The target is a glutaredoxin family protein from Microbacterium.

Target sequence: MTTITLIGKDGCHLCDVARGVVEHVLAEMPEDAADRVEVVEKSILEDDALYAEWWEKIPVVLIDDRVHAHWRVAPERLREAVMAAAGVKGVAR

Starting binder: GPKRRRSRLSEEMEERIYRRLRRFLRKNGKIEILERIENDGELEERALEALAEAEDEEEFTDIARNFVDVLEAQ

Every structure and outcome here is a computed prediction, with no binding measurement behind it.

## F67M/L71K

What happens if two hydrophobic residues in the binder's fourth helix become methionine and lysine? F67 lies against target W55 and E56, and L71 also touches W55.

Predicted affinity decreases sharply, and the mutant has no reliable placement on the target. A charged lysine may be a poor neighbor for the tryptophan ring, though the pair does not isolate that effect. The starting binder remains the working design.

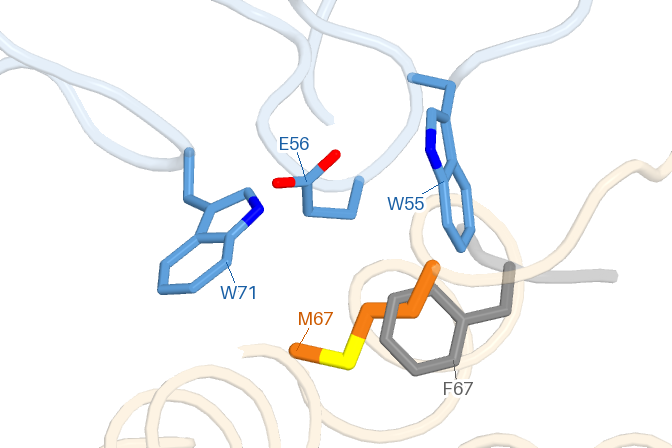
F67M near target W55, E56 and W71, with the old side chain gray, the new one orange and target residues blue. Throughout, dashed lines are the polar contacts of just the one model drawn; the discussion ignores those that don't recur across predictions.

## E53Q/F67Y

How about an amide in place of an acid, plus an extra hydroxyl? Binder E53, in helix 3, rests on target W71, while F67 meets target W55 and E56.

The modelled interaction gets much weaker, with no clear binding arrangement, and the pair is dropped. Tyrosine's hydroxyl may lack room or a hydrogen-bond partner here, but the lost charge could also matter.

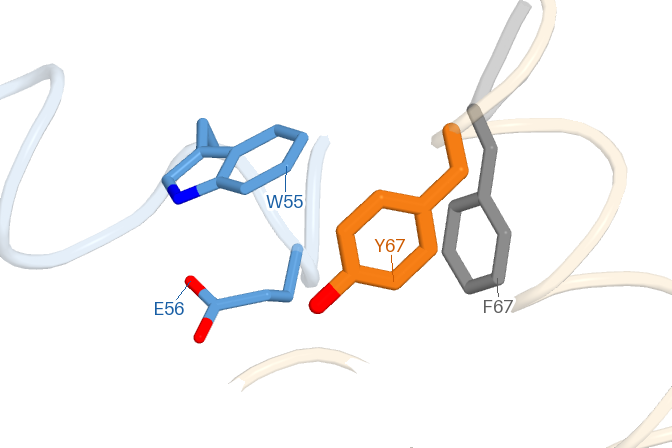
F67Y beside target W55 and E56.

## R46W/R65E

Can tryptophan and glutamate stand in for two binder arginines? R46, in helix 3, hydrogen bonds to the backbone of target A52 and E53, lies along target W55 and E56, and forms a salt bridge with that E56. R65, in helix 4, touches target H13.

This mutant is computed to be strongly unfavorable, and its position on the target is uncertain. Tryptophan cannot reproduce arginine's charge or its spread of hydrogen-bond donors, a plausible cause alongside the charge reversal at 65. Both arginines stay.

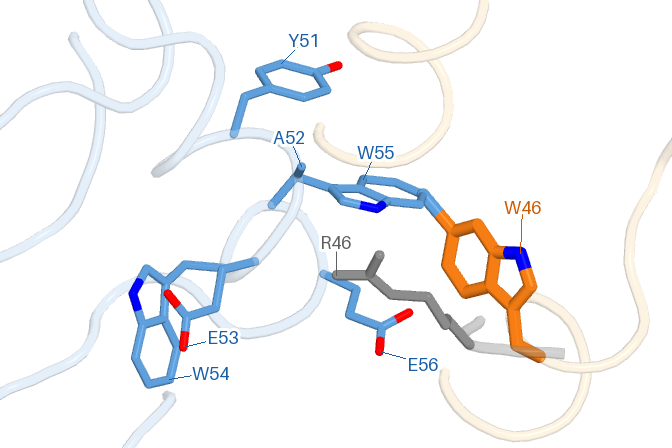
R46W with target residues Y51 through E56.

## D56S/F67I

What do a serine in a loop and an isoleucine in helix 4 do? Binder D56 only grazes target R72, and F67 sits against target W55 and E56.

Predicted affinity increases, and this becomes the working design. S56 has no lasting target contact, and I67 touches only W55. Elsewhere, binder E59 gains a salt bridge to target R72 and binder V70 reaches target K9, while binder N66 leaves target L14. A smaller hydrophobic side chain at 67 may let the helix settle differently, though neither change can claim the gain alone.

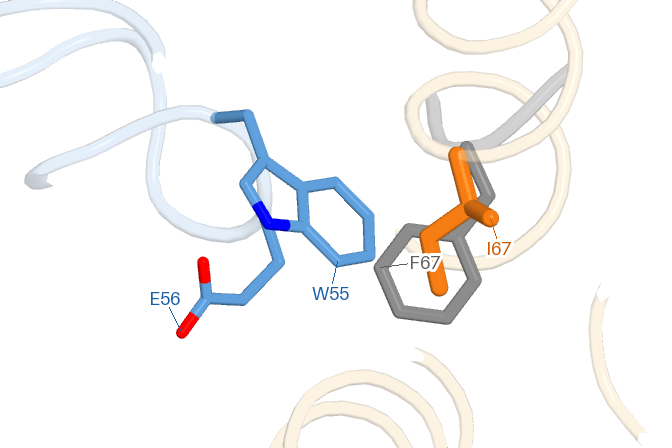
F67I next to target W55 and E56.

## E53S/V70N

Will small polar residues suit these two sites? Binder E53 leans on target W71, and V70, in helix 4, contacts target K9, Y51 and W55.

The pair is predicted to diminish binding greatly, leaving no dependable pose, and is not kept. Serine may be too short to reach W71, and asparagine would put a polar amide against two aromatic rings.

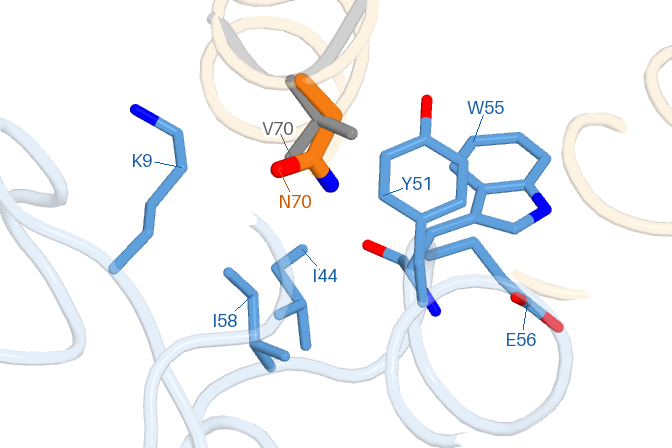
V70N laid onto the earlier design's pose, among target K9, I44, Y51, W55, E56 and I58.

## E58F/N66P

What if helix 4 takes a phenylalanine and a proline? Binder E58 makes no consistent target contact, and N66 just brushes target C12 and I58.

The modelled interaction weakens drastically, and the mutant finds no convincing position. Proline lacks the backbone NH that a helix needs, so it may distort the segment carrying many of the binder's contacts. The working design stands.

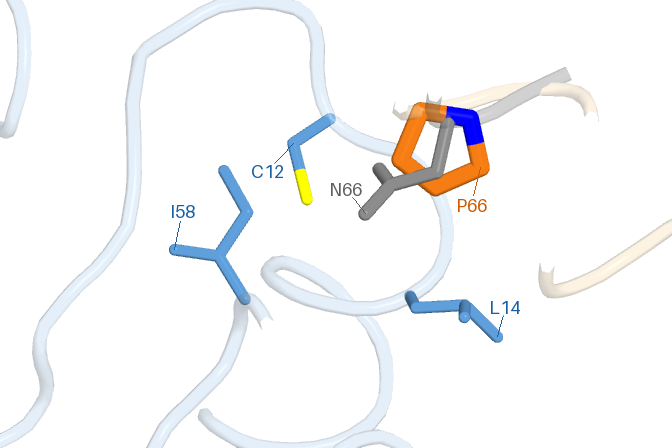
N66P laid onto the earlier design's pose, near target C12, L14 and I58.

## E53Q/Q74W

How does glutamine at 53 fare alongside a tryptophan at the binder's tip? Binder E53 touches target W71, and Q74, the terminal residue, touches target Y51.

Predicted affinity decreases, so neither is carried forward. Q53 still meets W71, and W74 contacts target L45 as well as Y51, but binder E59 no longer rests against target R72. The wider reach at the tip may come at a cost across the interface. Since Q53 holds its contact here, F67Y looks the likelier source of the earlier pair's trouble.

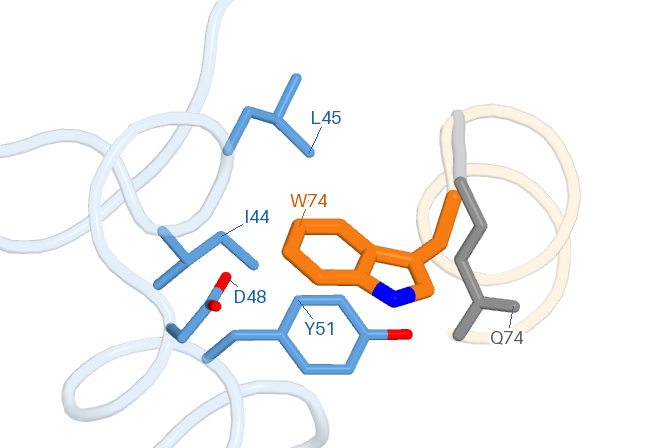
Q74W with target I44, L45, D48 and Y51.

## L43I/R65M

Does it matter if a leucine becomes its isomer and an arginine loses its charge? Binder L43, in helix 3, lies against target W55, while R65 has no regular target contact in the working design.

The combination is computed to be favorable, and both changes join the working design. I43 still touches W55, M65 remains clear of the target, and binder V70 loses its contact with target K9. These contacts do not explain the gain.

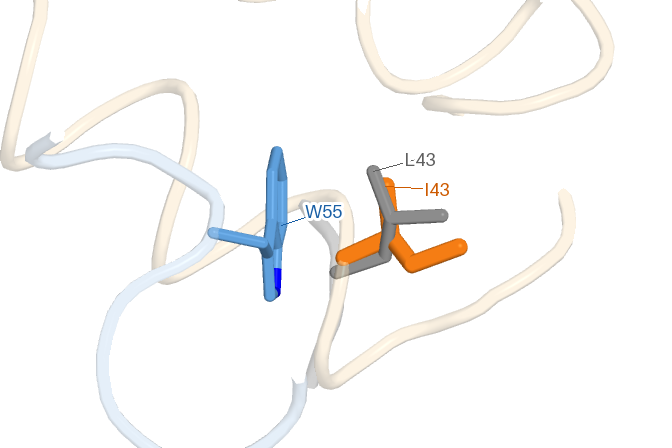
L43I beside target W55.

## R46P/A50K

What comes of proline and lysine a turn apart in helix 3? Binder R46 bonds to the backbone of target A52 and E53 and contacts target W55 and E56, pairing with the latter's charge. Binder A50 nestles against target E56 and W71.

Predicted affinity falls steeply, with no trustworthy pose, and the mutant is set aside. Proline removes arginine's polar interactions and may kink the helix, while lysine may not fit where a methyl group sat.

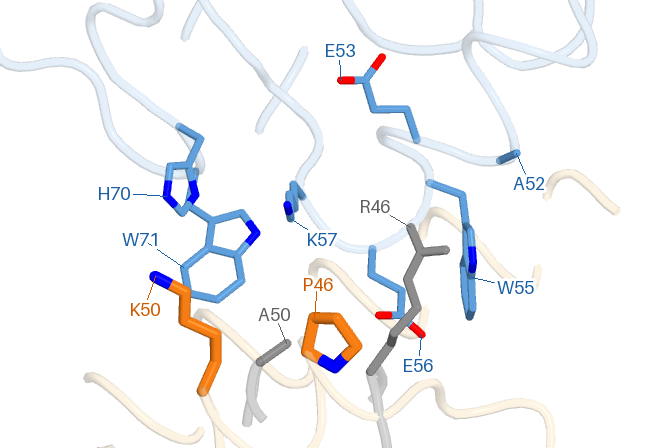
R46P and A50K with target A52, E53, W55, E56, K57, H70 and W71.

## I67M/V70A

How does helix 4 respond to a more flexible side chain at 67 and a smaller one at 70? Binder I67 touches target W55, and V70 touches target I44, Y51 and W55.

Together they are predicted to boost binding, giving a new working design. M67 reaches target W55 and E56. A70 keeps touching target Y51 and W55, and its backbone hydrogen bonds to Y51. Binder E55 gains a salt bridge to target R72, and binder D62 meets target H13.

In exchange, D62 loses its own bridge to R72, binder N66 its hydrogen bond to the target I58 backbone, and binder A73 its contact with target L45. The pair may let the helix reseat against the aromatic rings. Methionine's success here also points toward L71K as the problem in the first mutant.

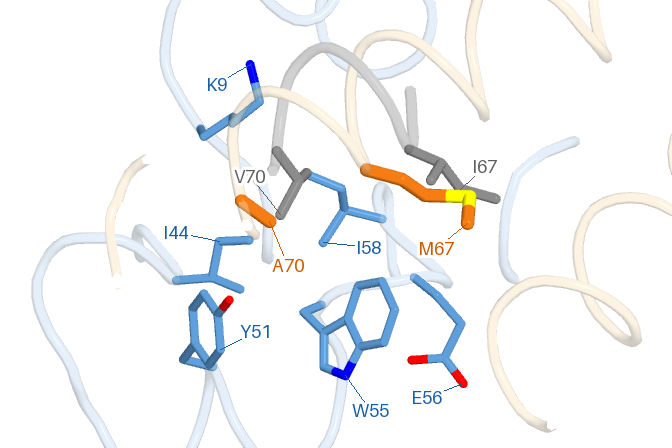
V70A and I67M among target K9, I44, Y51, W55, E56 and I58.

## R46I/Q74I

Can isoleucine replace two polar contacts? Binder R46 still engages the target's A52 and E53 backbone, W55 and E56. Binder Q74 now hydrogen bonds to target Y51 as well as touching it.

The modelled interaction becomes far weaker, and no pose stands out. Isoleucine's side chain offers neither hydrogen bonds nor charge, so both sites presumably lose their polar partners. The working design is unchanged.

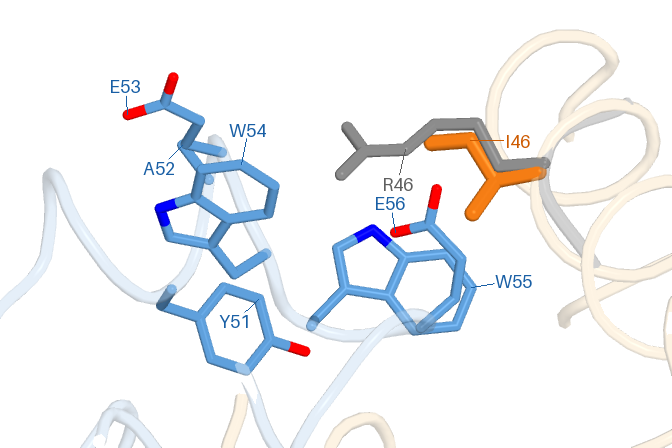
R46I laid onto the earlier design's pose, with target Y51 through E56.

## R46Q/E55K

What about glutamine at 46, with a charge reversal in the binder's loop? Binder R46 forms backbone hydrogen bonds and a salt bridge along the target's A52 to E56 stretch, and binder E55 pairs with target R72.

The result is computed to be highly unfavorable, with the binder's placement unresolved, and it is discarded. Glutamine can donate hydrogen bonds but is shorter and neutral, and K55 would face a like charge in R72. Both salt bridges are probably lost.

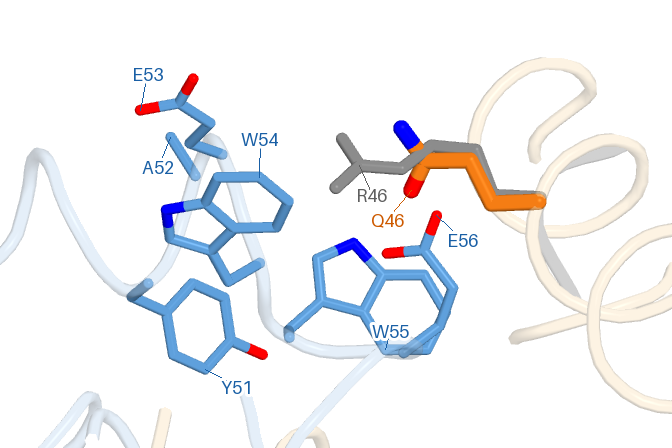
R46Q laid onto the earlier design's pose, beside target Y51 through E56.

## M67F/A70V

What if the starting residues return at 67 and 70? Binder M67 contacts target W55 and E56, while A70 touches target Y51 and W55 and hydrogen bonds to Y51 through its backbone.

Predicted affinity decreases greatly, so M67 and A70 stay. F67 and V70 preserve all those contacts, and V70 adds target K9, but binder L71 comes away from target W55. The bulkier pair may hold the end of the helix off that ring, although the contacts only partly account for so large a drop.

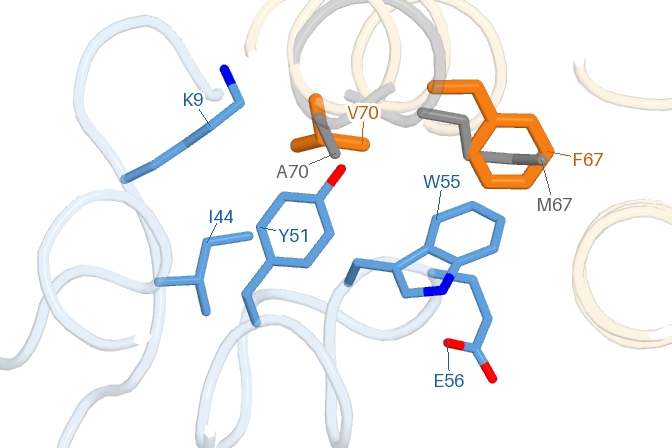
A70V and M67F with target K9, I44, Y51, W55 and E56.

## R46S/E58P

How do serine in helix 3 and proline near the start of helix 4 fare? Binder R46 bonds to the target's A52 and E53 backbone and to E56, and lies along W55. Binder E58 barely reaches target H13.

This mutant is predicted to diminish binding severely, has no well-defined pose, and is dropped. Proline is often tolerated in a helix's first turn, so the likelier cause is a serine too short to make arginine's bonds.

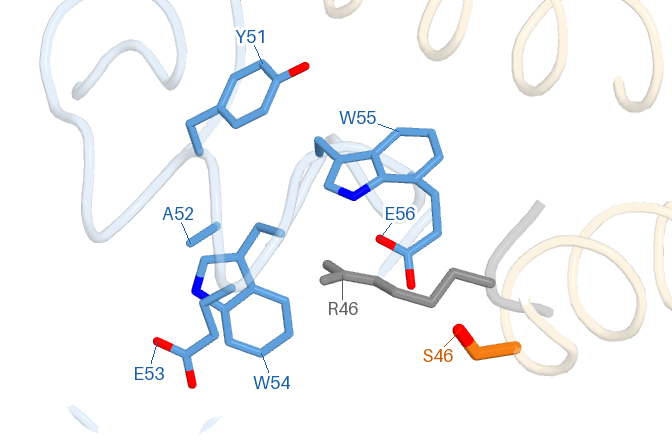
R46S laid onto the earlier design's pose, near target Y51 through E56.

## M67P/A70G

What do proline and glycine do in the middle of the contact surface? Binder M67 rests on target W55 and E56, and A70 sits against target Y51 and W55.

The modelled interaction gets much weaker, and the working design is retained. The binder adopts a different pose, in which neither P67 nor G70 keeps a target contact. Both residues tend to destabilize helices, and the pair probably strips away hydrophobic surface that met the rings.

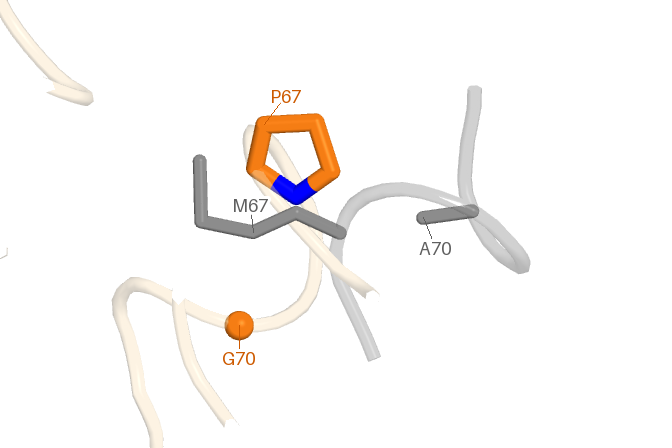
A70G and M67P, with the old binder laid onto the new pose and no target residue close enough to draw.

## I43T/A50L

Can helix 3 take a more polar residue at 43 and a larger one at 50? Binder I43 touches target W55, and A50 fits against target E56 and W71.

The pair is computed to be very unfavorable and yields no credible pose, so it is not adopted. Threonine offers W55 less hydrophobic surface, and leucine, like lysine before it, may overfill the space at 50.

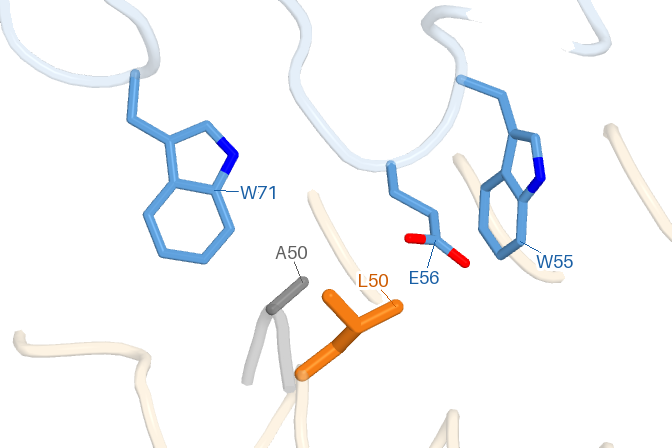
A50L near target W55, E56 and W71.

## D69P/A73P

What happens with two prolines toward the end of helix 4? Binder D69 contacts target K9 through a salt bridge, and A73 skims target L45.

Predicted affinity drops a long way, and neither change is kept. P69 still touches K9 but cannot pair with its charge, P73 has no persistent contact, and binder Q74 stops resting against target Y51. The prolines probably distort the end of the helix.

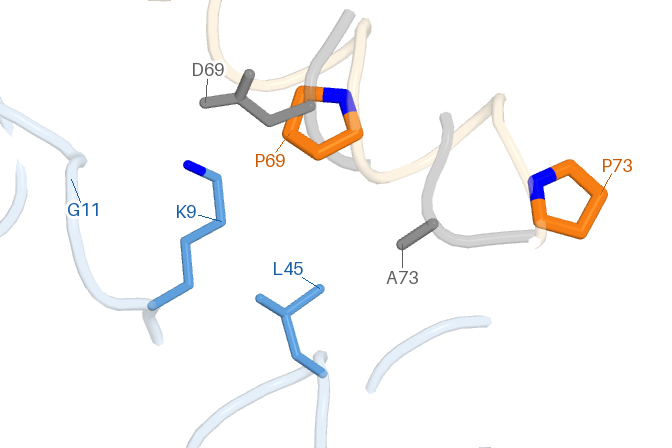
D69P and A73P with target K9, G11 and L45.

## What the predictions favor

The best design is the I67M/V70A mutant, which differs from the start by L43I/D56S/R65M/F67M/V70A. Its predicted binding is far stronger than the starting binder's, and its interface is modelled with confidence.

Final binder: GPKRRRSRLSEEMEERIYRRLRRFLRKNGKIEILERIENDGEIEERALEALAEAESEEEFTDIAMNMVDALEAQ

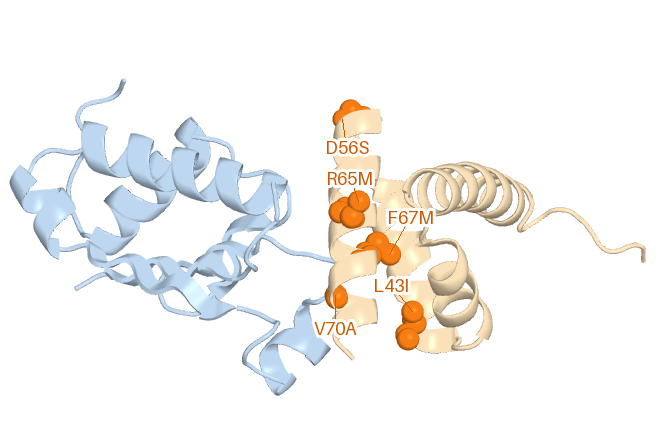
The whole final complex, with the target pale blue, the binder pale orange and side chains that differ from the start as orange spheres.

The predictions favor a hydrophobic surface around target W55, supplied by binder I43, M67, A70 and L71. Flexible methionine at 67 with small alanine at 70 does best, ahead of bulkier phenylalanine and valine. Target W71 is met by binder A50, E53 and I63, and position 50 appears to need a small side chain.

Arginine is favored at binder position 46, where it reaches both the target's backbone and E56. Every mutant replacing it fares far worse, though each carries a second change. Around the edges, the final model pairs binder E55 and E59 with target R72 and binder D69 with target K9, while binder Q74 hydrogen bonds to target Y51.

The predictions argue against proline within the contacting helices, bulk at 50, polar or charged side chains at 43, 70 and 71, and a positive charge facing target R72. These lessons come from paired changes, so they are firmer for the combinations than for any single residue.